# Interface changes in a minibinder against a TonB-dependent receptor plug domain

The target was a TonB-dependent receptor plug domain-containing protein from Gemmatimonadota, and the binder was a 63-residue minibinder. Every structure and outcome below was computed by a structure prediction model; none has been tested at the bench.

Target sequence: MRMNMLRMIAVMAFALAACGPAGTSAPGRGNSRLITEQEIQESPTTNLLETVQRLRPGWLTPRYHGGSRGYPAVFVGSQRYGEIDYLRNVETANVREVHFFDPVAASARFGRNVPFGVIQVIVDIGG

Starting binder sequence: SPEYPPNLKDPTDRRMYEFFKKNGAEPLREFLAKILGGSNPEPYEKNIKAFEELAEKEKKKAQ

Backbone model:
Amino acid sequence: MRMNMLRMIAVMAFALAACGPAGTSAPGRGNSRLITEQEIQESPTTNLLETVQRLRPGWLTPRYHGGSRGYPAVFVGSQRYGEIDYLRNVETANVREVHFFDPVAASARFGRNVPFGVIQVIVDIGG
Amino acid sequence: SPEYPPNLKDPTDRRMYEFFKKNGAEPLREFLAKILGGSNPEPYEKNIKAFEELAEKEKKKAQ
Repeated sequence: MRMNMLRMIAVMAFALAACGPAGTSAPGRGNSRLITEQEIQESPTTNLLETVQRLRPGWLTPRYHGGSRGYPAVFVGSQRYGEIDYLRNVETANVREVHFFDPVAASARFGRNVPFGVIQVIVDIGG
Repeated sequence: SPEYPPNLKDPTDRRMYEFFKKNGAEPLREFLAKILGGSNPEPYEKNIKAFEELAEKEKKKAQ
């Protein structure tokens, strides 16, 4: 009979943690604005807010615009879904990657009403 | 027009729209609720409504 799938996953995680292939990482700049699929899969967290806190805590700090202070908006694709607390509801199993747009880049990409930047979630829509 | 119209150059928007056209609104709503969680359906409903409007616009353009 097959072994417990959870134990198999844990064993693979131990092996990766012990001697991960550091050379397969994206070039150094990519880490500041992107959480890759590999980084998500290698993270022990299943809640996307915790994943971002571990990997890119700077994305979750307040931004400033015109005398106001706020946090990045959360988008799924090009649709606004909520504020950063929304990330707590997102399970990483369906997340392909996560992008960060600072306020200037966010305005250029998503238009108005994103003065504090954007965290964009790219999801897999699988069968 | 929607505040954040679908952008089919975005791979998530494109795949969601293709899923919507193939399966209809209810299967997409169920998928979005399942993977994105939360008790507030408003973002899911806005997303689906935007796709319905896009599909209607494409029908008028093809006529």

## The target site and the starting contacts

The binder began with a loop, followed by three helices. In the starting model, the loop and the beginning of helix 1 lay along target strand residues Val76 and Gln79 to Tyr81 and the loop residues Gly77 and Ser78. Binder Tyr4 packed against Phe75, Gln79 and Arg80, while Asp10, Thr12 and Asp13 gathered around Gly77.

Further along, binder Met16, Phe19 and Phe31 met target Ile125. Binder Leu36 sat among Val76, Tyr81 and Val90, and helix 3 touched Tyr81 through Pro43, Tyr44 and Asn47. Binder Arg15 was close to target Arg96, placing two positive charges near each other.

Each round below changed the parent sequence, meaning the best design up to that point.

## The N-terminal loop and helix 2

The opening round tested Y4K in the loop. Tyr4 packed on target Phe75, Gln79 and Arg80, its side chain hydrogen-bonded to the backbone of Arg112, and its own backbone bonded to Gln79. For this binder, Y4K was predicted to be binding-neutral, and the parent sequence was kept. Lys4 retained only the backbone bond to Gln79. New hydrogen bonds from binder Pro5, Asn7 and Lys22 to the target may have made up for the lost aromatic packing.

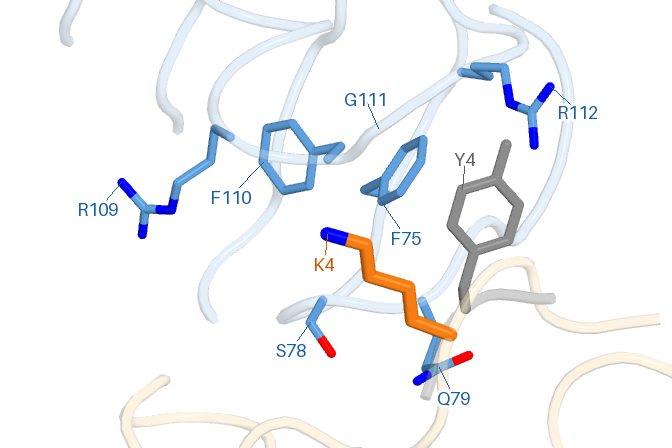
Close-up of Y4K, with the old side chain in gray, the new one in orange and target residues including Phe75, Gln79 and Arg112 in blue. Dashes in these pictures mark polar contacts in a single prediction; the text follows the consensus of the predictions, so the two can differ.

The next round combined N7S in the loop with L36K in helix 2. Asn7 made only light contact with target Ser78 and Arg109. Leu36 packed on Val76, Tyr81 and Val90, and its backbone bonded to Tyr86. The N7S/L36K mutant was predicted to bind the target less avidly than the parent sequence, which stayed in place. The model gave no dependable placement for either new residue. A charged lysine probably suits the greasy surroundings of position 36 poorly, although this pair alone could not separate the two changes.

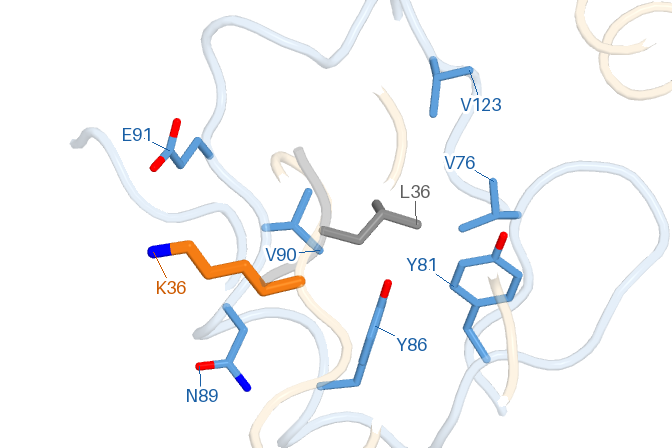
Close-up of L36K, with target residues including Val76, Tyr81 and Val90.

## Around Ile125 and the neighboring loop

R15Y and F31L came together on the two helices facing Ile125. Arg15 sat near the like charge of target Arg96, and Phe31 packed on Ile125. Variant R15Y/F31L, modelled against the target, showed a predicted loss in affinity, so the parent sequence was unchanged. Tyr15 packed on Ile125 and Gly127, and Leu31 still reached Ile125. Elsewhere, Asn47 gained a hydrogen bond to Gln79, while the backbone bonds of Tyr4 and Leu36 were lost. These contacts do not clearly explain the result.

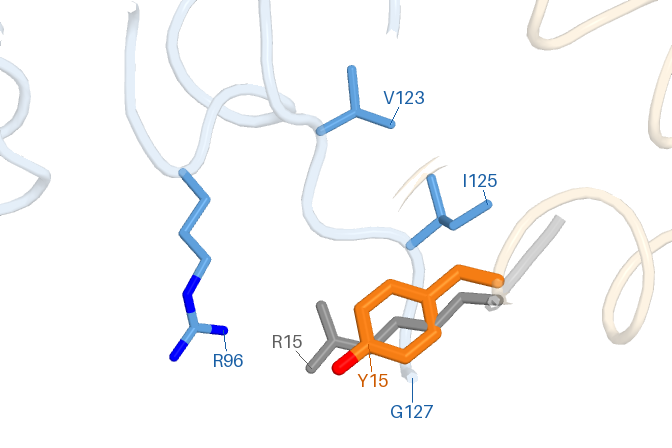
Close-up of R15Y, with target residues Arg96, Val123, Ile125 and Gly127.

The following round paired M16Q in helix 1 with I35L in helix 2. Met16 packed on target Ile125, and Ile35 packed on Asn94 and Val123. In terms of binding, M16Q/I35L was predicted to be a step backward from the parent sequence, which was retained. Neither new side chain was placed reliably. Glutamine is more polar than methionine and may be less at home against Ile125, but the separate contributions remain unknown.

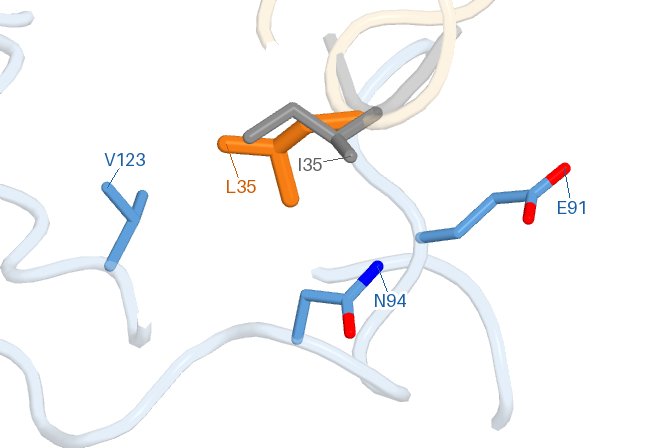
Close-up of I35L, with target residues Glu91, Asn94 and Val123.

F19I was then tested alone in helix 1, where Phe19 packed on target Ile125. For this binder, F19I was predicted to hinder binding, and the parent sequence stood. Ile19 held no lasting contact with the target. Met16 also lost its packing on Ile125, Asp10 its salt bridge with Arg109, and Leu36 its backbone bond to Tyr86. The smaller, non-aromatic side chain probably left Ile125 less well covered.

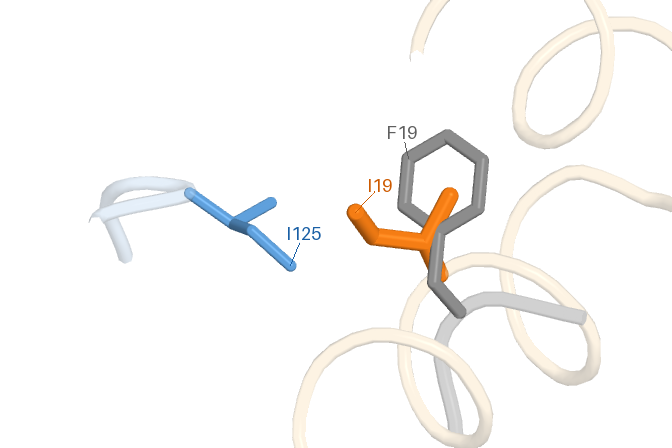
Close-up of F19I, with target residue Ile125.

N7S returned without a partner. Asn7 lay in the loop, lightly touching target Ser78 and Arg109. The N7S mutant was predicted to bind the target just as the parent sequence did, and the parent was kept. Ser7 still brushed Ser78, though Glu3 lost its hydrogen bond to Asn113 and Tyr4 lost both its packing on Phe75 and its backbone bond to Gln79. The original side chain contributed little contact, which may be why its loss was tolerated. This result also makes L36K the more likely source of the earlier loss in the N7S/L36K pair.

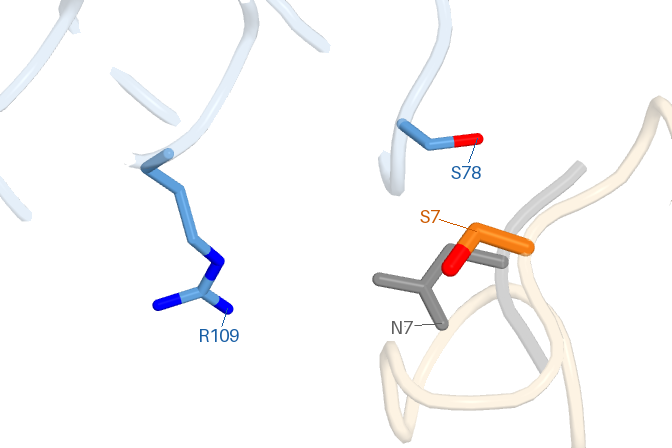
Close-up of N7S, with target residues Ser78 and Arg109.

Position 19 was revisited with F19L, again replacing the phenylalanine packed on target Ile125. Variant F19L, modelled against the target, showed no predicted change in affinity, and the parent sequence remained. Leu19 made only slight contact with Ile125 and Gly126. Leu36 lost its backbone bond to Tyr86, but the Arg15 side chain gained a hydrogen bond to the backbone of Ile125. Leucine, unlike isoleucine here, kept some greasy contact, which may have helped preserve the interface.

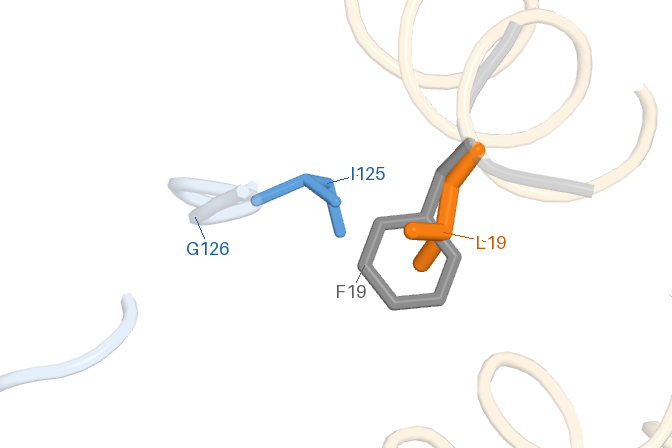
Close-up of F19L, with target residues Ile125 and Gly126.

## Thr12 and the Tyr81 side

P6L in the loop was joined to T12Y at the start of helix 1. Pro6 lightly touched target Gln79. Thr12 packed on Gly77, and its side chain hydrogen-bonded to the backbone of Val123. In terms of binding, P6L/T12Y was predicted to be a large step backward from the parent sequence, which stayed as it was. The model settled on no clear position for either replacement. Tyrosine is far bulkier than threonine and may not fit at position 12, although P6L could also have contributed.

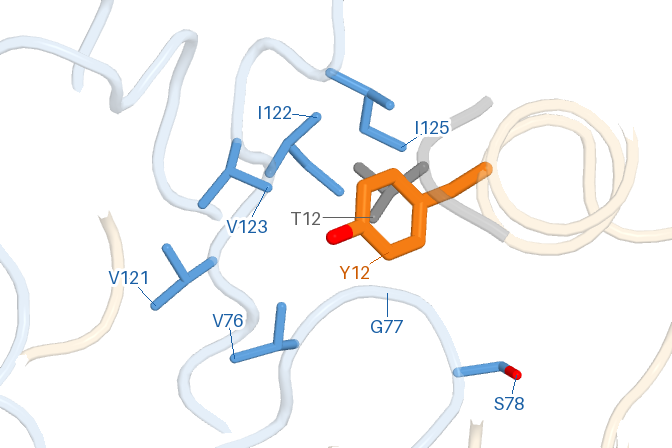
Close-up of T12Y, with target residues including Val76, Gly77 and Val123.

Two helix 2 changes followed, L32Y and L36M. Leu32 lightly touched target Tyr81; Leu36 packed on Val76, Tyr81 and Val90 and made a backbone bond to Tyr86. For this binder, L32Y/L36M was predicted to hinder binding, so the parent sequence carried on. Tyr32 packed on Tyr81 and hydrogen-bonded to it. Met36 packed on Tyr81, Tyr86 and Val90 but lost Val76 and the backbone bond. Asn47 gained a bond to Gln79 as Tyr4 lost its own. The contacts give no clear reason why the new ones failed to compensate.

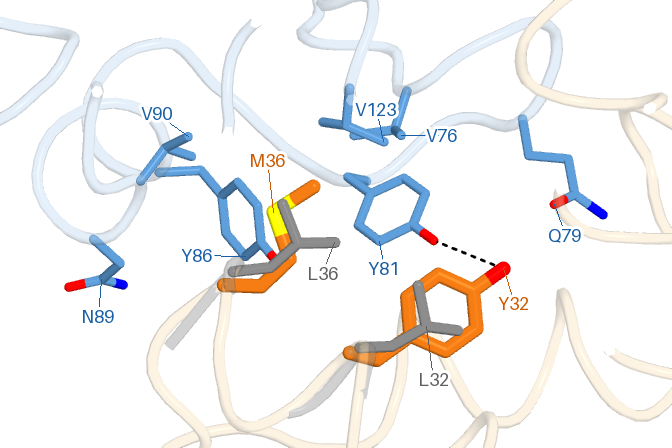
Close-up of L36M and L32Y, with target residues including Val76, Tyr81, Tyr86 and Val90.

L32Y appeared again, now with L36E. The original leucines had the same roles: light contact with target Tyr81 at position 32, and packing on Val76, Tyr81 and Val90 at position 36. The L32Y/L36E mutant was predicted to bind the target far less avidly than the parent sequence, which was retained. Neither new residue had a trustworthy placement. Since L32Y was common to both pairs, the deeper drop here points to Glu36 as a poorer choice than Met36, plausibly because its negative charge faces a largely greasy patch.

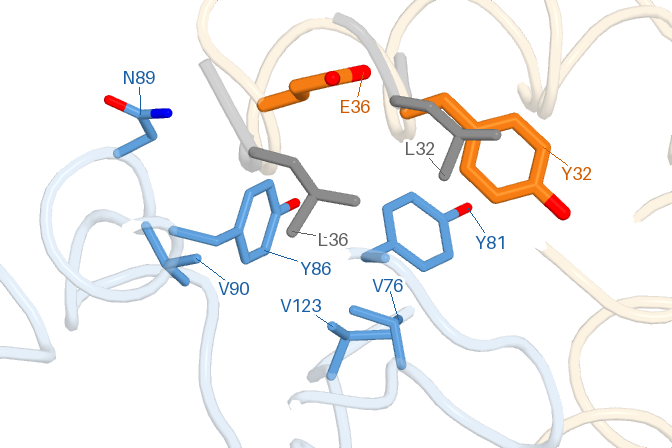
Close-up of L36E and L32Y, with target residues including Val76, Tyr81 and Val90.

P5T and T12W returned attention to the loop and the start of helix 1. Pro5 lightly touched target Ser78 and Gln79, while Thr12 packed on Gly77 and bonded through its side chain to the Val123 backbone. Variant P5T/T12W, modelled against the target, showed a predicted loss in affinity, and the parent sequence was kept. Both replacements lacked a well-defined position. Tryptophan's large size may be a poor match for the space that threonine occupied, but P5T was not tested separately.

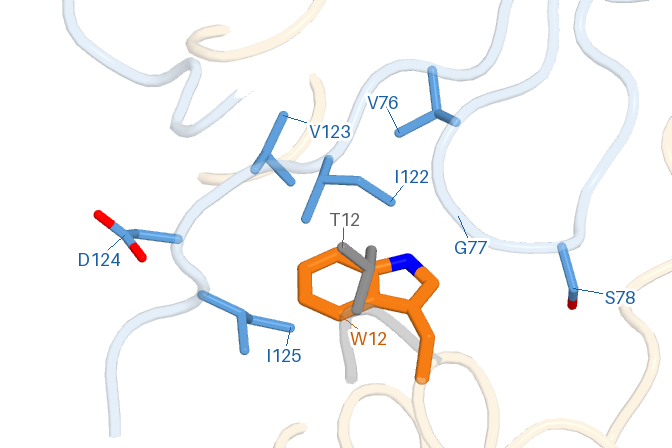
Close-up of T12W, with target residues including Gly77, Val123 and Ile125.

## Helix 1 and the adjoining loop

R15Q was tested alone in helix 1, where Arg15 lay near the like charge of target Arg96. In terms of binding, R15Q was predicted to be an improvement over the parent sequence, and it became the new parent. The Gln15 side chain hydrogen-bonded to the backbone of Ile125 and packed on that residue. Removing a positive charge near Arg96 while adding a polar contact probably helped.

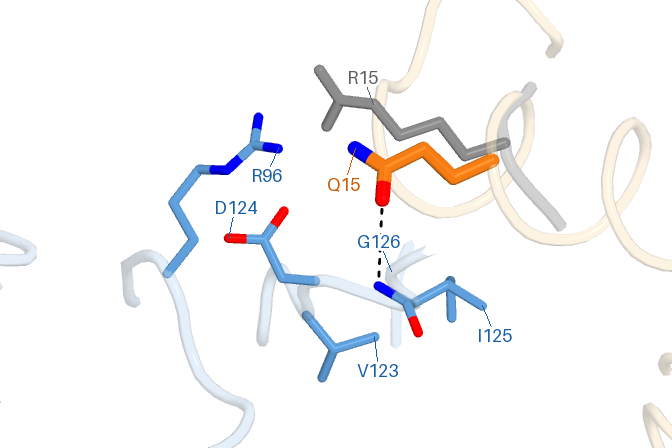
Close-up of R15Q, with target residues including Arg96, Asp124 and Ile125.

With Gln15 in place, D10N and N40Y were introduced together. Asp10 packed on target Gly77, formed a salt bridge with Arg109 and hydrogen-bonded to Gln120. Asn40, in the loop after helix 2, lightly touched Tyr86. For this binder, D10N/N40Y was predicted to be binding-neutral, and the R15Q parent was unchanged. Asn10 kept only its packing on Gly77, and Tyr40 had no lasting target contact. Tyr4 lost its packing and backbone bond at Gln79 but packed on Phe110; Leu36 gained a backbone bond to Tyr81. These gains may have offset the lost charge pairing.

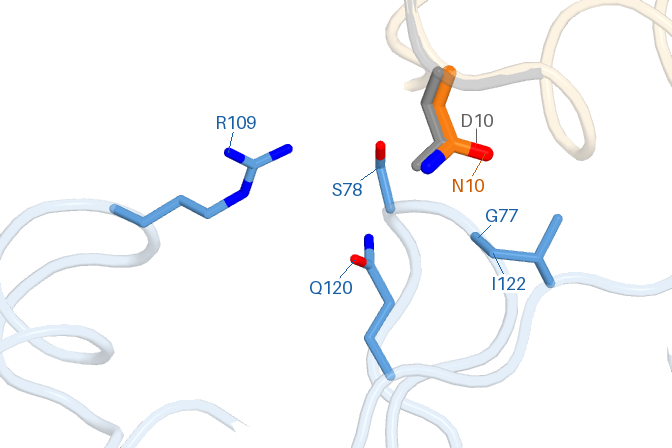
Close-up of D10N, with target residues including Gly77, Arg109 and Gln120.

T12Y was next combined with F31Y. In this parent, Thr12 packed on target Val76, Gly77 and Val123 and bonded to the Val123 backbone through its side chain, while Phe31 packed on Ile125. The T12Y/F31Y mutant was predicted to bind the target far less avidly than the parent sequence, which stayed in place. The model could not place either tyrosine dependably. Excess bulk at position 12 is again a plausible reason, but the pair does not prove it.

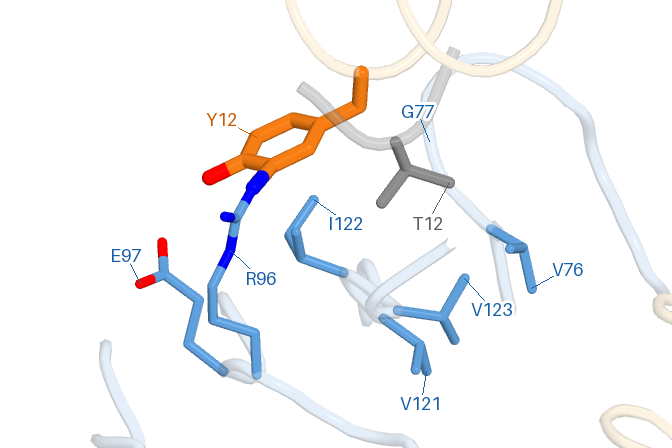
Close-up of T12Y, with target residues including Val76, Gly77 and Val123.

## From the loop to helix 2

D10N was tried again, this time with F31K. Asp10 still had its Gly77 packing, Arg109 salt bridge and Gln120 hydrogen bond; Phe31 packed on target Ile125. Variant D10N/F31K, modelled against the target, showed a predicted gain in affinity, and both changes entered the parent sequence. Asn10 kept Gly77 but lost its polar partners. Lys31 packed on Ile125 and hydrogen-bonded through its side chain to that residue's backbone. Ile35 also gained packing on Ile125, and Asn47 on Tyr81. Lysine's long chain and charged end may suit this mixed contact, though the gain belongs to the pair.

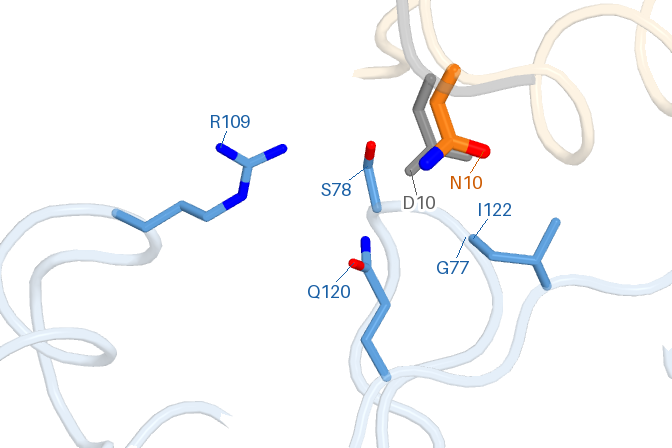
Close-up of D10N, with target residues including Gly77, Arg109 and Gln120.

From this parent, Y4D was joined to Q15H. Tyr4 packed on target Phe75, Gln79 and Arg80 and made a backbone bond to Gln79. Gln15 packed on Asp124 and Ile125, with a side-chain bond to the Ile125 backbone. In terms of binding, Y4D/Q15H was predicted to be a step backward from the parent sequence, which was kept. Asp4 retained the Gln79 contacts and bonded to the Arg80 backbone, but lost packing on Phe75 and Arg80. His15 kept only packing on Ile125. The reduced contact at both positions may have contributed.

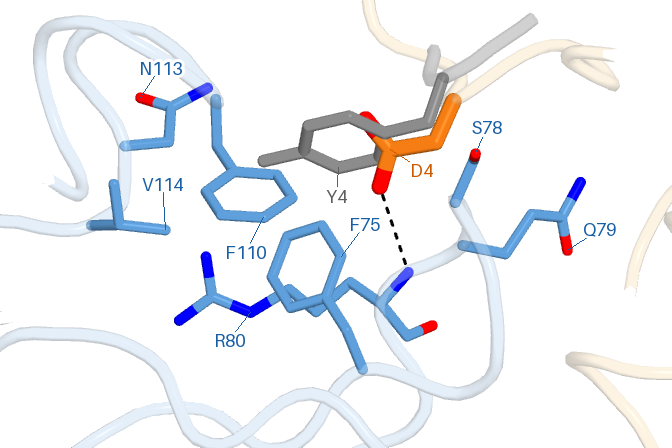
Close-up of Y4D, with target residues including Phe75, Gln79 and Arg80.

T12V and L36M were then combined. Thr12 packed on target Val76, Gly77 and Val123 and bonded to the Val123 backbone; Leu36 packed on Val76, Tyr81, Tyr86 and Val90, with a backbone bond to Tyr86. For this binder, T12V/L36M was predicted to be binding-neutral, so the parent sequence did not change. Val12 packed on Gly77 and Ile122 but lost the hydrogen bond. Met36 kept all four packing partners without the backbone bond. Both substitutions were modest in size and uncharged, which may explain why they were tolerated together.

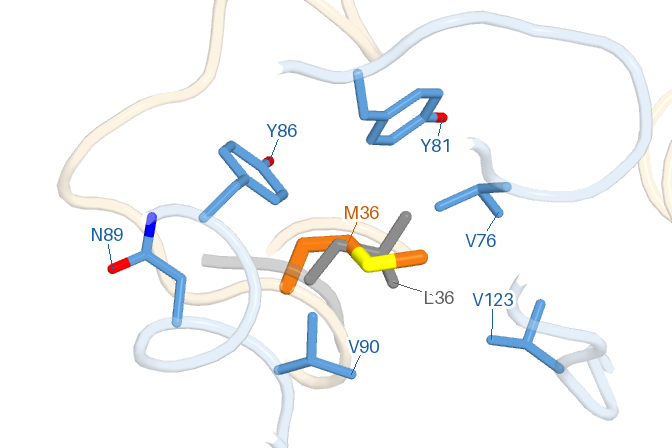
Close-up of L36M, with target residues including Val76, Tyr81, Tyr86 and Val90.

K31Y was tested alone in helix 2, replacing the lysine that packed on target Ile125 and bonded to its backbone. The K31Y mutant was predicted to bind the target just as the parent sequence did, and Lys31 was retained. Tyr31 still packed on Ile125, and its side chain bonded to the Gly126 backbone instead. Ile35 lost its packing on Ile125. Both residues can combine greasy and polar contact, a likely reason for the similar result.

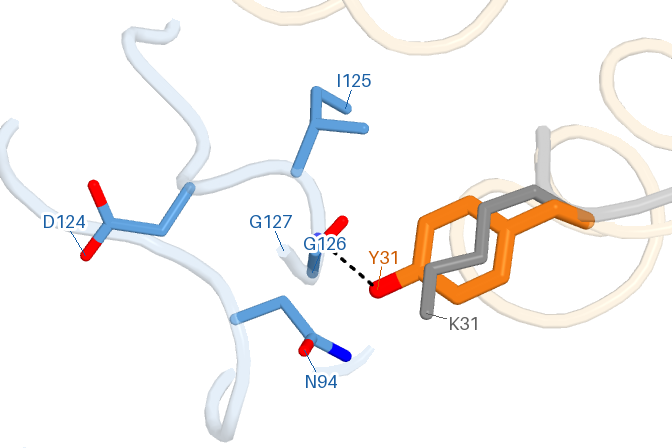
Close-up of K31Y, with target residues including Ile125 and Gly126.

F19Y in helix 1 was paired with I35V in helix 2. Phe19 packed on target Ile125; Ile35 packed on Asn94 and Ile125 and shared a backbone-to-backbone bond with Glu91. Variant F19Y/I35V, modelled against the target, showed a predicted gain in affinity, and both changes were carried into the parent sequence. Tyr19 packed on Ile125 and Gly127. Val35 kept its packing but lost the Glu91 bond. Leu36 gained packing on Val123 while losing its backbone bond to Tyr86. Tyr19's broader contact may have helped, but the pair does not isolate it.

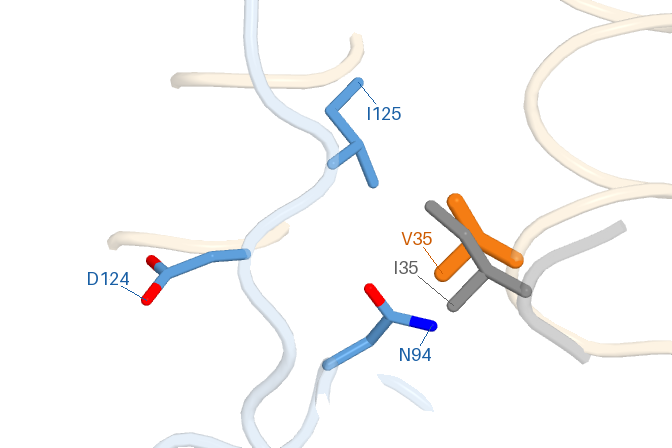
Close-up of I35V, with target residues Asn94, Asp124 and Ile125.

## The resulting interface

The best design overall carried D10N, R15Q, F19Y, F31K and I35V. It was predicted to bind far better than the starting sequence.

Final binder sequence: SPEYPPNLKNPTDRQMYEYFKKNGAEPLREKLAKVLGGSNPEPYEKNIKAFEELAEKEKKKAQ

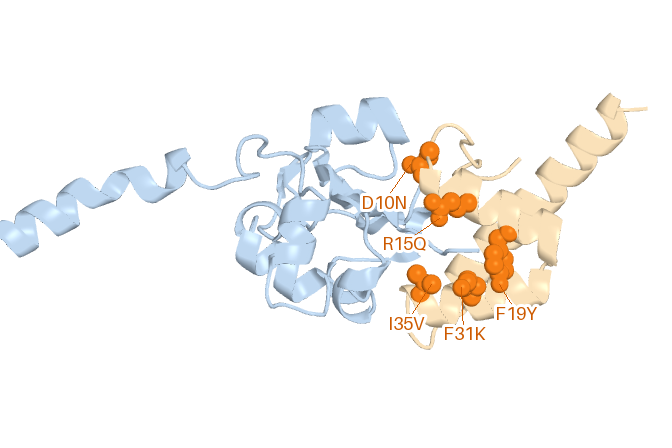
The whole final complex, with the target in pale blue, the binder in pale orange and side chains that differ from the start as orange spheres.

## What this target wants from a binder

The predictions favor a binder that covers target Ile125 from two helices. Position 15 did best as glutamine, an uncharged polar residue that can reach the Ile125 backbone and avoids a positive charge near Arg96. Position 19 favors a side chain that keeps contact with Ile125: phenylalanine, leucine and, within a winning pair, tyrosine all served, whereas isoleucine lost contact and was predicted to bind less well. At position 31, lysine and tyrosine performed alike, each combining packing with a polar contact.

Position 12 favors a small side chain beside Gly77. Threonine was kept throughout and valine was tolerated in a pair, while every pair containing tyrosine or tryptophan there was predicted to lose affinity. Position 36 favors an uncharged, greasy side chain against Val76 and Tyr81. Leucine was the steady choice, methionine gave mixed results in pairs, and lysine and glutamate are best avoided.

The loop looks more forgiving. Lysine was tolerated at position 4 and serine at position 7, and asparagine at position 10 appeared in a neutral pair and a winning one despite losing a salt bridge. Positions 16 and 35 remain less certain, because their changes were tested only in combination. More broadly, a new contact did not guarantee a predicted gain, so the fit of the whole interface deserves as much attention as any single bond.